# Nanobody variants against an LpdD-like protein

The target is the LpdD-like chaperone-like domain-containing protein from Eubacteriales.

Target sequence: MMKTVSCTVGEGRLKVHLVTTFTSEGLVCQLYGGEKYHVGAVVLSIPRPSLQDSVQISSNSSVLPLLGHKDDEIAKPLAESLAIYFKEPVVMVAGIHIDHATKEEINNIIKNCWQAAKKLMEGPQSNSKNK

Starting nanobody, numbered sequentially along the chain: EVQLVESGGGLVQPGGSLTLSCAASGFLVSLQSVAWYRQAPGKKRELVAYITSGGRTDYMDSVKGRFTISRDNAKNSVYLQMNSLRAEDTAVYYCAKPKVILIENGIHPTAYWGQGTLVTVSS

This is the structural model for those sequences.
Amino acid sequence: MMKTVSCTVGEGRLKVHLVTTFTSEGLVCQLYGGEKYHVGAVVLSIPRPSLQDSVQISSNSSVLPLLGHKDDEIAKPLAESLAIYFKEPVVMVAGIHIDHATKEEINNIIKNCWQAAKKLMEGPQSNSKNK
Amino acid sequence: EVQLVESGGGLVQPGGSLTLSCAASGFLVSLQSVAWYRQAPGKKRELVAYITSGGRTDYMDSVKGRFTISRDNAKNSVYLQMNSLRAEDTAVYYCAKPKVILIENGIHPTAYWGQGTLVTVSS
């Protein structure tokens, strides 16, 4: 079964969208934000699950940076975290752009990306909403 | 609010069978990775089996072929069928799902846990 979930965090030019399609064997994610949505990086993260109750959860990532502004720096850790959380391969396309971004704006949009990932991980509540 | 409620534990003879149930609320089991853990007295909690949102399953080596994890999306529940039980399977069994906590520029993974259900295998 294929299902698409959209998570939106933030306002104005700090708004981010994380659009995720769940497949039977992986997640396809699109992360867009700021003033111009584009394809800036593509990341594939593949989990290496451990059945130990330990911190040996890891992932292998391949990164294709297409355009410069920190898209792969955001996309790689997000995709890795999603792959580990869901125990599924994750492909993430990322494109976030803010003209003349201040350091504070960059920090805030990164925080919004992690909050969008947290919303995705928490998912919709059972028996409370029709999808 | 997220809740996980285990049931089905009990006393069973070696070679016997039990079915554990985990009733979930506050999330959809179809969209999460849900796992069974167990903790024997004096030992650390260990992962027994998990089922992913896509339905892929895996098991610790010592239970492969004997235990089966499954889910029922309509009942929002996850099950652990335990066959050919052994004394070393004696433990409190917990149902769990991943939980994340935002930290500076990242997340710290943790879990929601049920209350546990005791399985005792003795002759």

All structures here are computer models, and the effects on binding are predicted from them rather than measured.

## CDR contacts around the target's helices and Lys87–Glu88 loop

The first mutant is Ser33His/Lys97Pro. Ser33 in CDR1 grazes target Tyr85, Phe86 and Lys87, while Lys97 in CDR3 hydrogen-bonds to that tyrosine. In this variant, predicted binding is far weaker than in the starting design, which remains the current lead. The model cannot place the mutant reliably. Histidine may crowd the interface and proline cannot donate lysine's hydrogen bond, but the two effects cannot be separated.

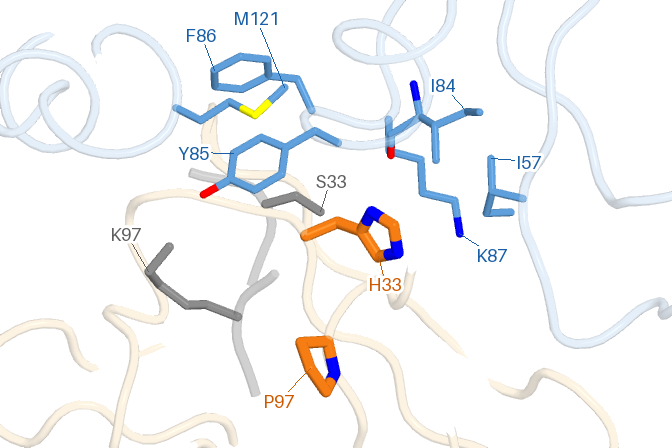
Ser33His/Lys97Pro near target Tyr85, Phe86 and Lys87, with old side chains in gray, new ones in orange and target residues in blue. Here and below, any dashes link polar atoms that lie close in one sampled model; the text goes by what most predictions agree on, which may be fewer bonds.

Gly54Phe/Leu102Tyr alters a CDR2 glycine in light contact with target Ser24 and Glu88, and a CDR3 leucine resting on target Trp114, Gln115 and Lys118. The pair is predicted to reduce binding sharply. No dependable bound arrangement emerges, and either new ring could be too large for its site.

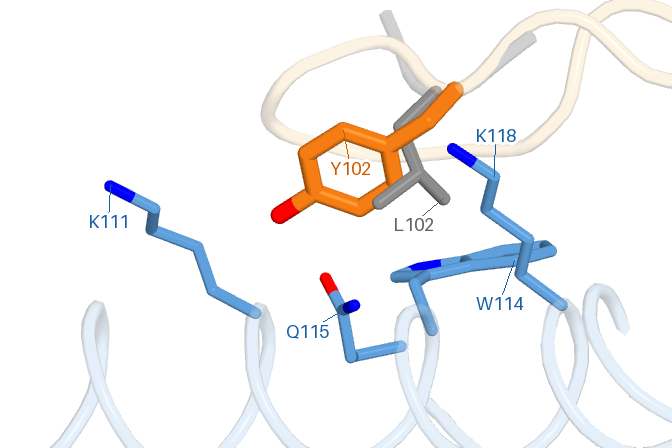
Leu102Tyr beside target Trp114, Gln115 and Lys118.

Pro98Arg replaces a CDR3 proline that lies against target Tyr85. The expected effect is that binding gets weaker. Arginine keeps that contact and hydrogen-bonds to the tyrosine through its backbone. Binder Leu31 and Ser33 also meet target Phe22 and Phe86, respectively, and the backbone of binder Gly54 bonds to target Glu88. These gains do not explain the decline.

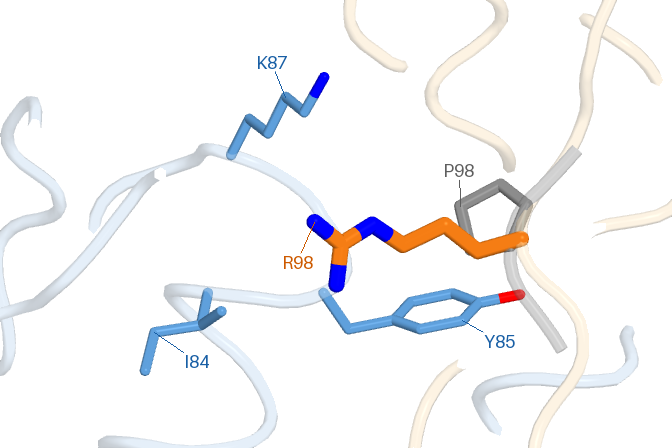
Pro98Arg with target Ile84, Tyr85 and Lys87.

Two changes are made in CDR3: Lys97Trp/Val100Tyr. The lysine hydrogen-bonds to target Tyr85, and the valine sits among target Tyr85, Lys118 and Met121. The computed outcome is a steep decline in binding. The mutant's position is uncertain, but two large rings plausibly overfill the space around the target tyrosine.

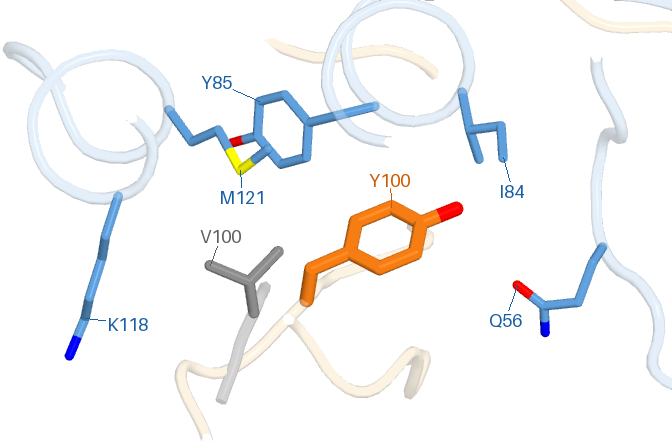
Val100Tyr near target Tyr85, Lys118 and Met121.

Gly54Asn/Lys97Leu changes the glycine beside target Ser24 and Glu88, along with the lysine bonded to target Tyr85. In this variant, the modelled association is much weaker than in the current lead, and no trustworthy complex forms. Leucine's side chain cannot hydrogen-bond, and asparagine may fit poorly in a turn suited to glycine. Either could be responsible.

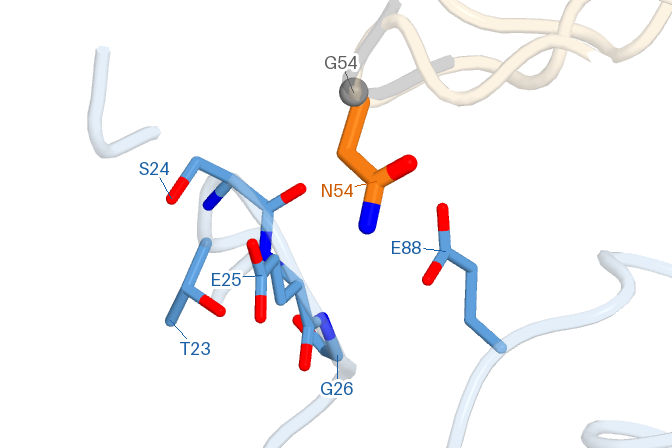
Gly54Asn, overlaid on the earlier design's pose, near target Ser24, Glu25 and Glu88.

Ser30Asp/Ser33Asp adds negative charge to CDR1, where Ser30 has no lasting target contact and Ser33 skims target Tyr85, Phe86 and Lys87. These changes greatly reduce predicted binding. The new contacts cannot be read with confidence. One possibility is that aspartate at 33 pays a price for shedding water next to the target's aromatic rings.

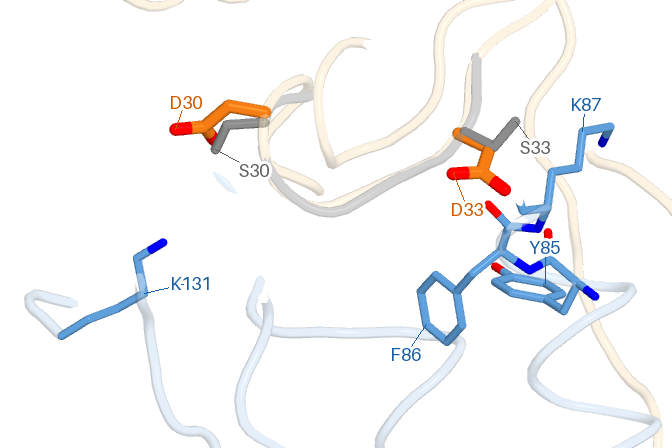
Ser30Asp/Ser33Asp, overlaid on the earlier design's pose, with target Tyr85, Phe86, Lys87 and Lys131.

Phe27Ser/Asn105Trp affects residues with only marginal contacts: Phe27 in CDR1 with target Ser126, and Asn105 in CDR3 with target Ile110 and Trp114. The predicted effect is that binding gets far weaker. The model finds no convincing placement, and the old contacts are too faint to account for this. Either residue might help to shape its own loop.

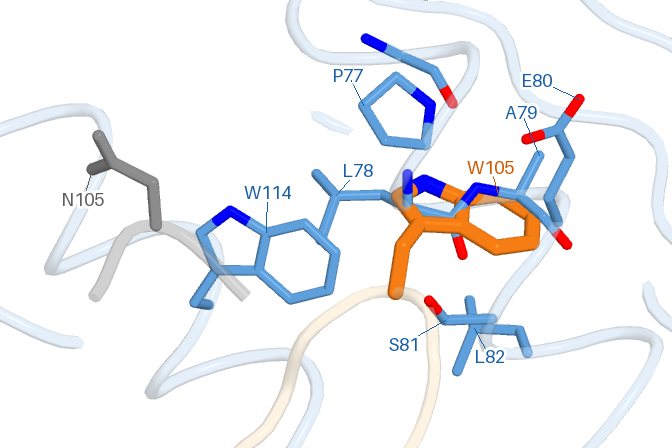
Asn105Trp, overlaid on the earlier design's pose, near target Pro77, Leu78, Ser81 and Trp114.

A single change is made in CDR2: Arg56Asp. The arginine forms a salt bridge with target Glu88 and a hydrogen bond to the backbone of target Lys87. The computed outcome is a large drop in binding, with no reliable docking. Reversing the charge probably sets up repulsion with the target glutamate.

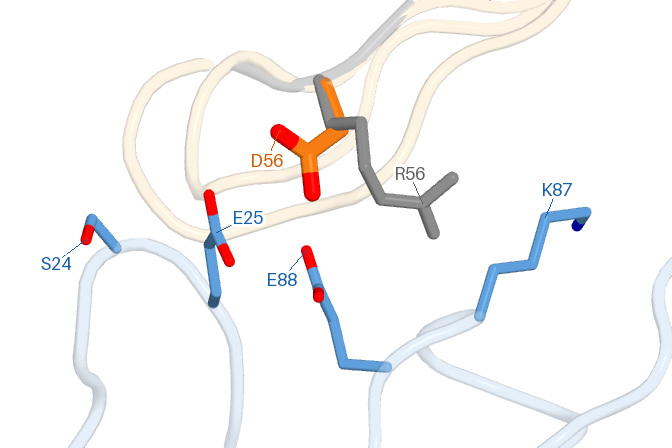
Arg56Asp, overlaid on the earlier design's pose, near target Glu25, Lys87 and Glu88.

Phe27Tyr adds a hydroxyl to the CDR1 ring that brushes target Ser126. In this variant, predicted binding is about as strong as in the current lead, and the change is not kept. The tyrosine makes no persistent target contact, while binder Ser33 gains a hydrogen bond to the backbone of target Tyr85. Position 27 seems to accept either ring and to contribute little directly.

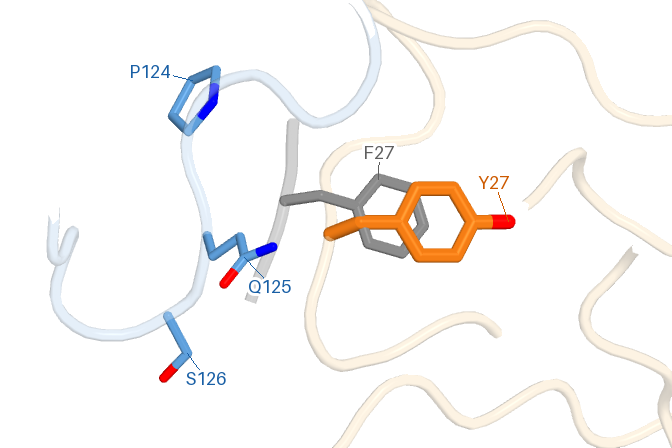
Phe27Tyr beside target Pro124, Gln125 and Ser126.

Thr52Val/Lys97Trp replaces a CDR2 threonine that both touches and hydrogen-bonds to target Glu88, plus the lysine bonded to target Tyr85. The pair is predicted to reduce binding, and the bound geometry is unresolved. Valine is about threonine's size but lacks its hydroxyl, so lost polar contacts at either site are a plausible cause.

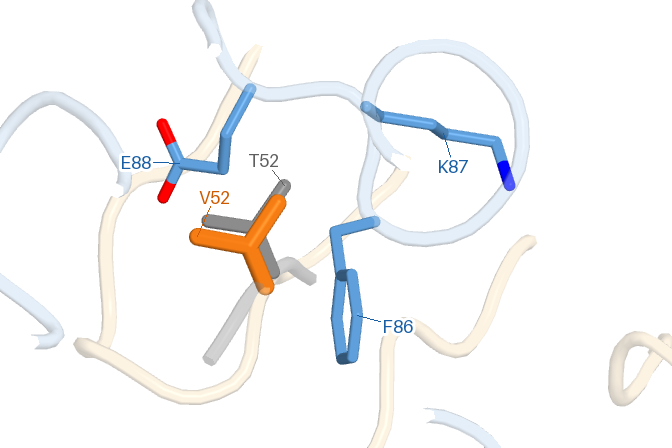
Thr52Val with target Phe86, Lys87 and Glu88.

## The Tyr85–Met121 patch and the CDR2 edge

Val100Pro changes the CDR3 residue lodged against target Tyr85, Lys118 and Met121. The expected effect is that binding gets much stronger, and this mutant becomes the current lead. Proline keeps those neighbors and adds target Glu122. Binder Leu31 now reaches target Phe22, binder Ile107 reaches target Ala117, and the backbone of binder Gly54 bonds to target Glu88, although binder Gln32 loses its bond to target Tyr85. Proline's compact ring restricts the backbone and may hold CDR3 in a shape that fits the target's helices.

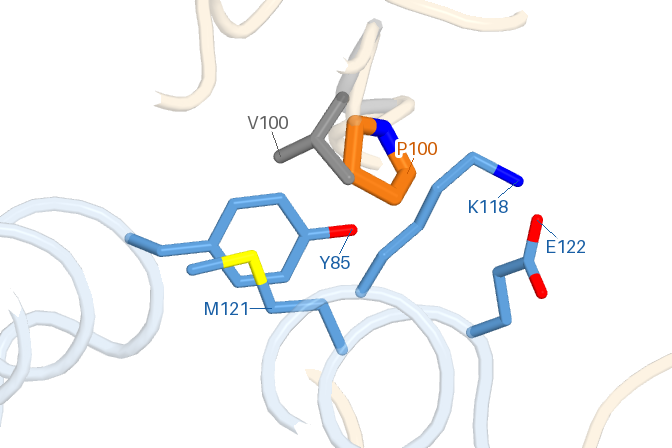
Val100Pro among target Tyr85, Lys118, Met121 and Glu122.

One change is made to this lead: Thr52Phe, at the threonine bonded to target Glu88. The predicted outcome is a decline in binding. Phenylalanine lies against target Lys87 and Glu88 without the hydrogen bond, and binder Arg56 loses its bond to the target Lys87 backbone. A small hydroxyl side chain appears to suit this charged loop better than a nonpolar ring.

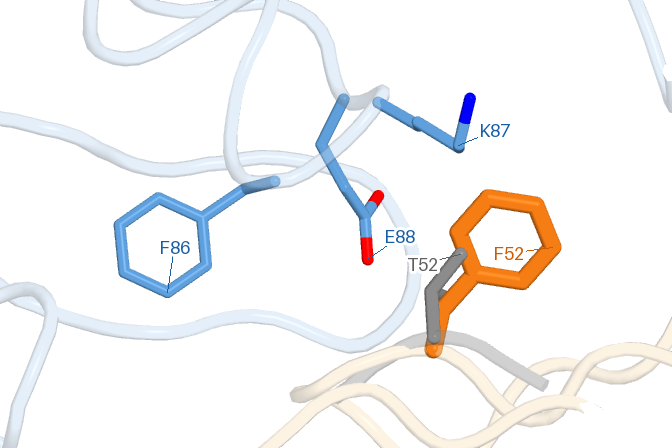
Thr52Phe next to target Phe86, Lys87 and Glu88.

Pro100Met replaces the proline that contacts target Tyr85, Lys118, Met121 and Glu122. In this variant, the modelled hold on the target is far weaker than in the current lead. Methionine retains only Met121. Binder Leu31 loses target Phe22 and binder Ile107 loses target Ala117 and Lys118, though binder Gln32 now touches and bonds to target Tyr85. A long, flexible side chain probably seats the loop less well.

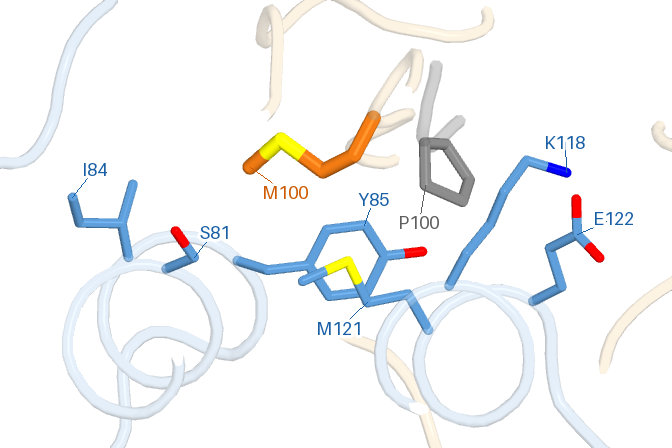
Pro100Met with target Tyr85, Lys118, Met121 and Glu122.

Arg56Lys keeps the positive charge on the residue that pairs with target Glu88 and bonds to the target Lys87 backbone. The change leaves predicted binding essentially unaltered and is not carried forward. Lysine loses both interactions and only grazes Lys87. Set beside Arg56Asp, this suggests that the sign of the charge matters more than those particular bonds.

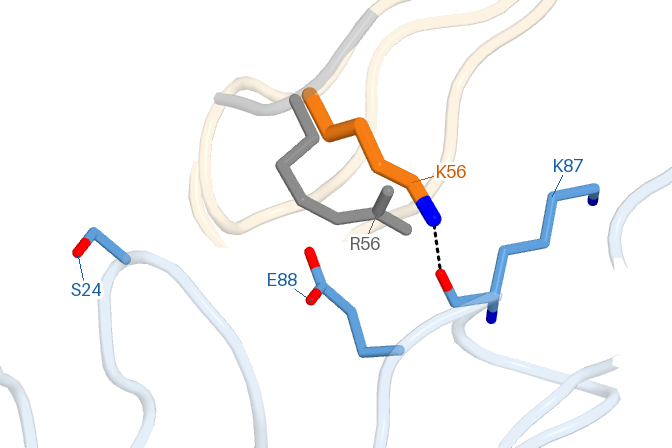
Arg56Lys near target Ser24, Lys87 and Glu88.

## CDR1 and CDR3 around target Ile84 and Tyr85

Pro98Lys changes a proline that, in the current lead, rests on target Tyr85 and bonds to it through the backbone. The expected effect is that binding gets neither stronger nor weaker, so proline stays. Lysine preserves both contacts and adds hydrogen bonds to the backbone of target Ile84 and Tyr85, while binder Ile107 loses target Ala117. Gains and losses may cancel. Arginine fared worse here in a different background, for reasons the contacts do not reveal.

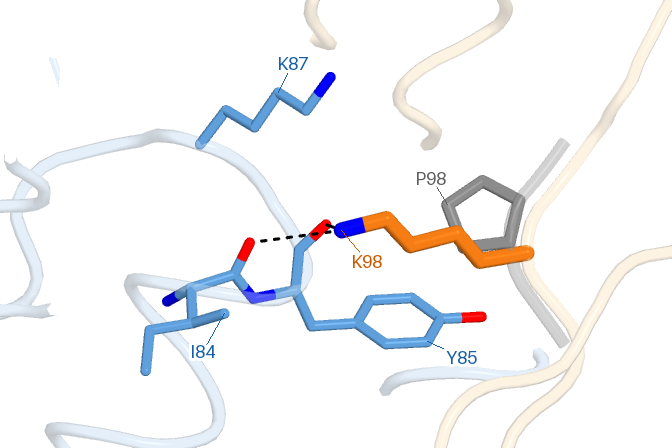
Pro98Lys beside target Ile84, Tyr85 and Lys87.

Two changes are made together: Ser30Glu/Pro109Ile. Ser30 has no stable partner, and Pro109 in CDR3 only skims target Tyr85. The computed outcome is an improvement in binding, and both changes enter the current lead. Isoleucine settles against target Ile84 and Tyr85, glutamate lightly touches target Met1 and Lys3, and binder Gln32 regains its bond to target Tyr85. Added hydrophobic contact and attraction to the target lysine could both help, but neither change is tested alone.

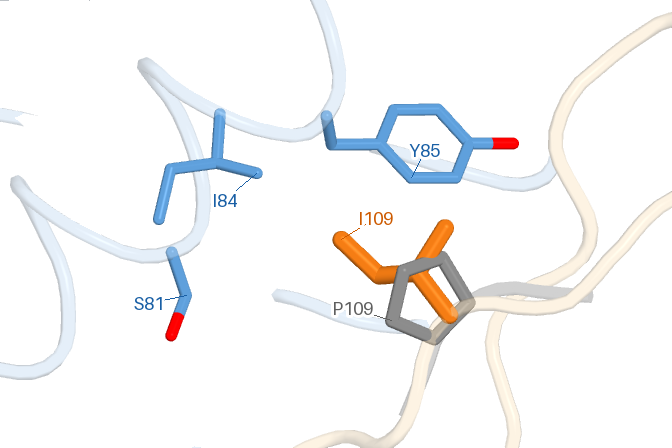
Pro109Ile near target Ser81, Ile84 and Tyr85.

Pro100Trp exchanges the proline set among target Tyr85, Lys118, Met121 and Glu122 for an aromatic residue. In this variant, predicted binding is much weaker than in the current lead. Tryptophan touches the same residues, but binder Leu102 loses target Lys118. The contacts shift little for so large an effect. As with methionine, extra bulk and a freer backbone may spoil the fit.

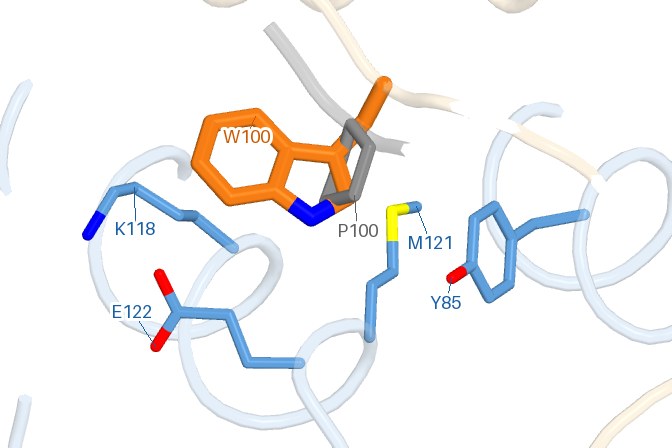
Pro100Trp among target Tyr85, Lys118, Met121 and Glu122.

Ser33Val/Pro98Gln replaces the serine that brushes target Tyr85, Phe86 and Lys87, and the proline that touches and bonds to target Tyr85. The pair does not appreciably alter predicted binding, so the current lead stands. Valine lies against target Phe86 and Lys87, while glutamine keeps proline's contacts and adds a bond to the target Tyr85 backbone. The backbones of binder Gly26 and Phe27 bond to target Ser126, and binder Gln32 trades its bond to target Tyr85 for one to the target Glu122 backbone. Binder Ile107 and Ile109 lose target Ala117 and Ile84, respectively, which may offset the gains.

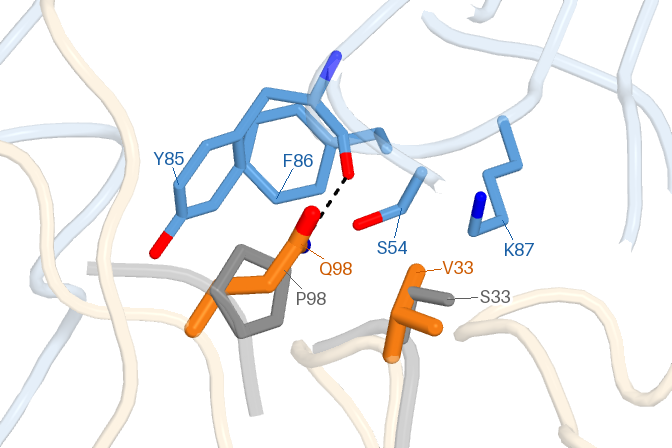
Ser33Val/Pro98Gln with target Tyr85, Phe86 and Lys87.

## The whole interface

The highest-ranked design is Ser30Glu/Val100Pro/Pro109Ile. Its interface is modelled with confidence, and it is predicted to bind far better than the starting nanobody.

Final sequence: EVQLVESGGGLVQPGGSLTLSCAASGFLVELQSVAWYRQAPGKKRELVAYITSGGRTDYMDSVKGRFTISRDNAKNSVYLQMNSLRAEDTAVYYCAKPKPILIENGIHITAYWGQGTLVTVSS

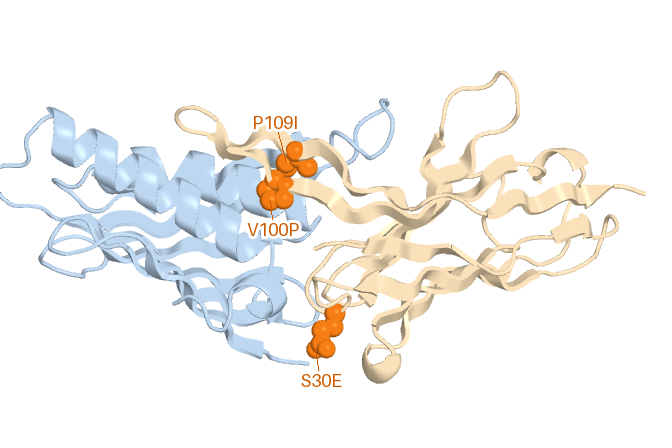
The final complex, with the target in pale blue, the binder in pale orange and the Ser30Glu/Val100Pro/Pro109Ile side chains as orange spheres.

The predictions favor a binder that surrounds target Tyr85, with hydrogen bonds from Gln32, Lys97 and the backbone of residue 98, and nonpolar contact from Pro98, Pro100 and Ile109. The clearest preference is at binder position 100, where proline ranks far above valine, methionine and tryptophan. Nearby, the binder's aliphatic Leu102 and Ile107 cover the target helix from Trp114 to Met121, and its Leu31 meets target Lys3, Phe22 and Pro124. Binder Glu30 and Ile109 are favored as a pair.

Facing the target's Lys87–Glu88 loop, the predictions favor a small hydrogen-bonding side chain at binder position 52 and a positive one at 56, with binder Tyr50 lying against the target lysine. There is some latitude elsewhere in the binder: tyrosine is tolerated at 27, lysine at 98, and valine at 33 together with glutamine at 98.

The changes to avoid are long or bulky side chains at 100, aspartate at 56, phenylalanine at 52 and, at least in the starting background, arginine at 98. Every mutant replacing binder Gly54, Lys97 or Leu102 also ranks lower, as do those with histidine or aspartate at 33 and the Phe27Ser/Asn105Trp pair. All of those are double mutants, so the case against any one of their changes is less certain.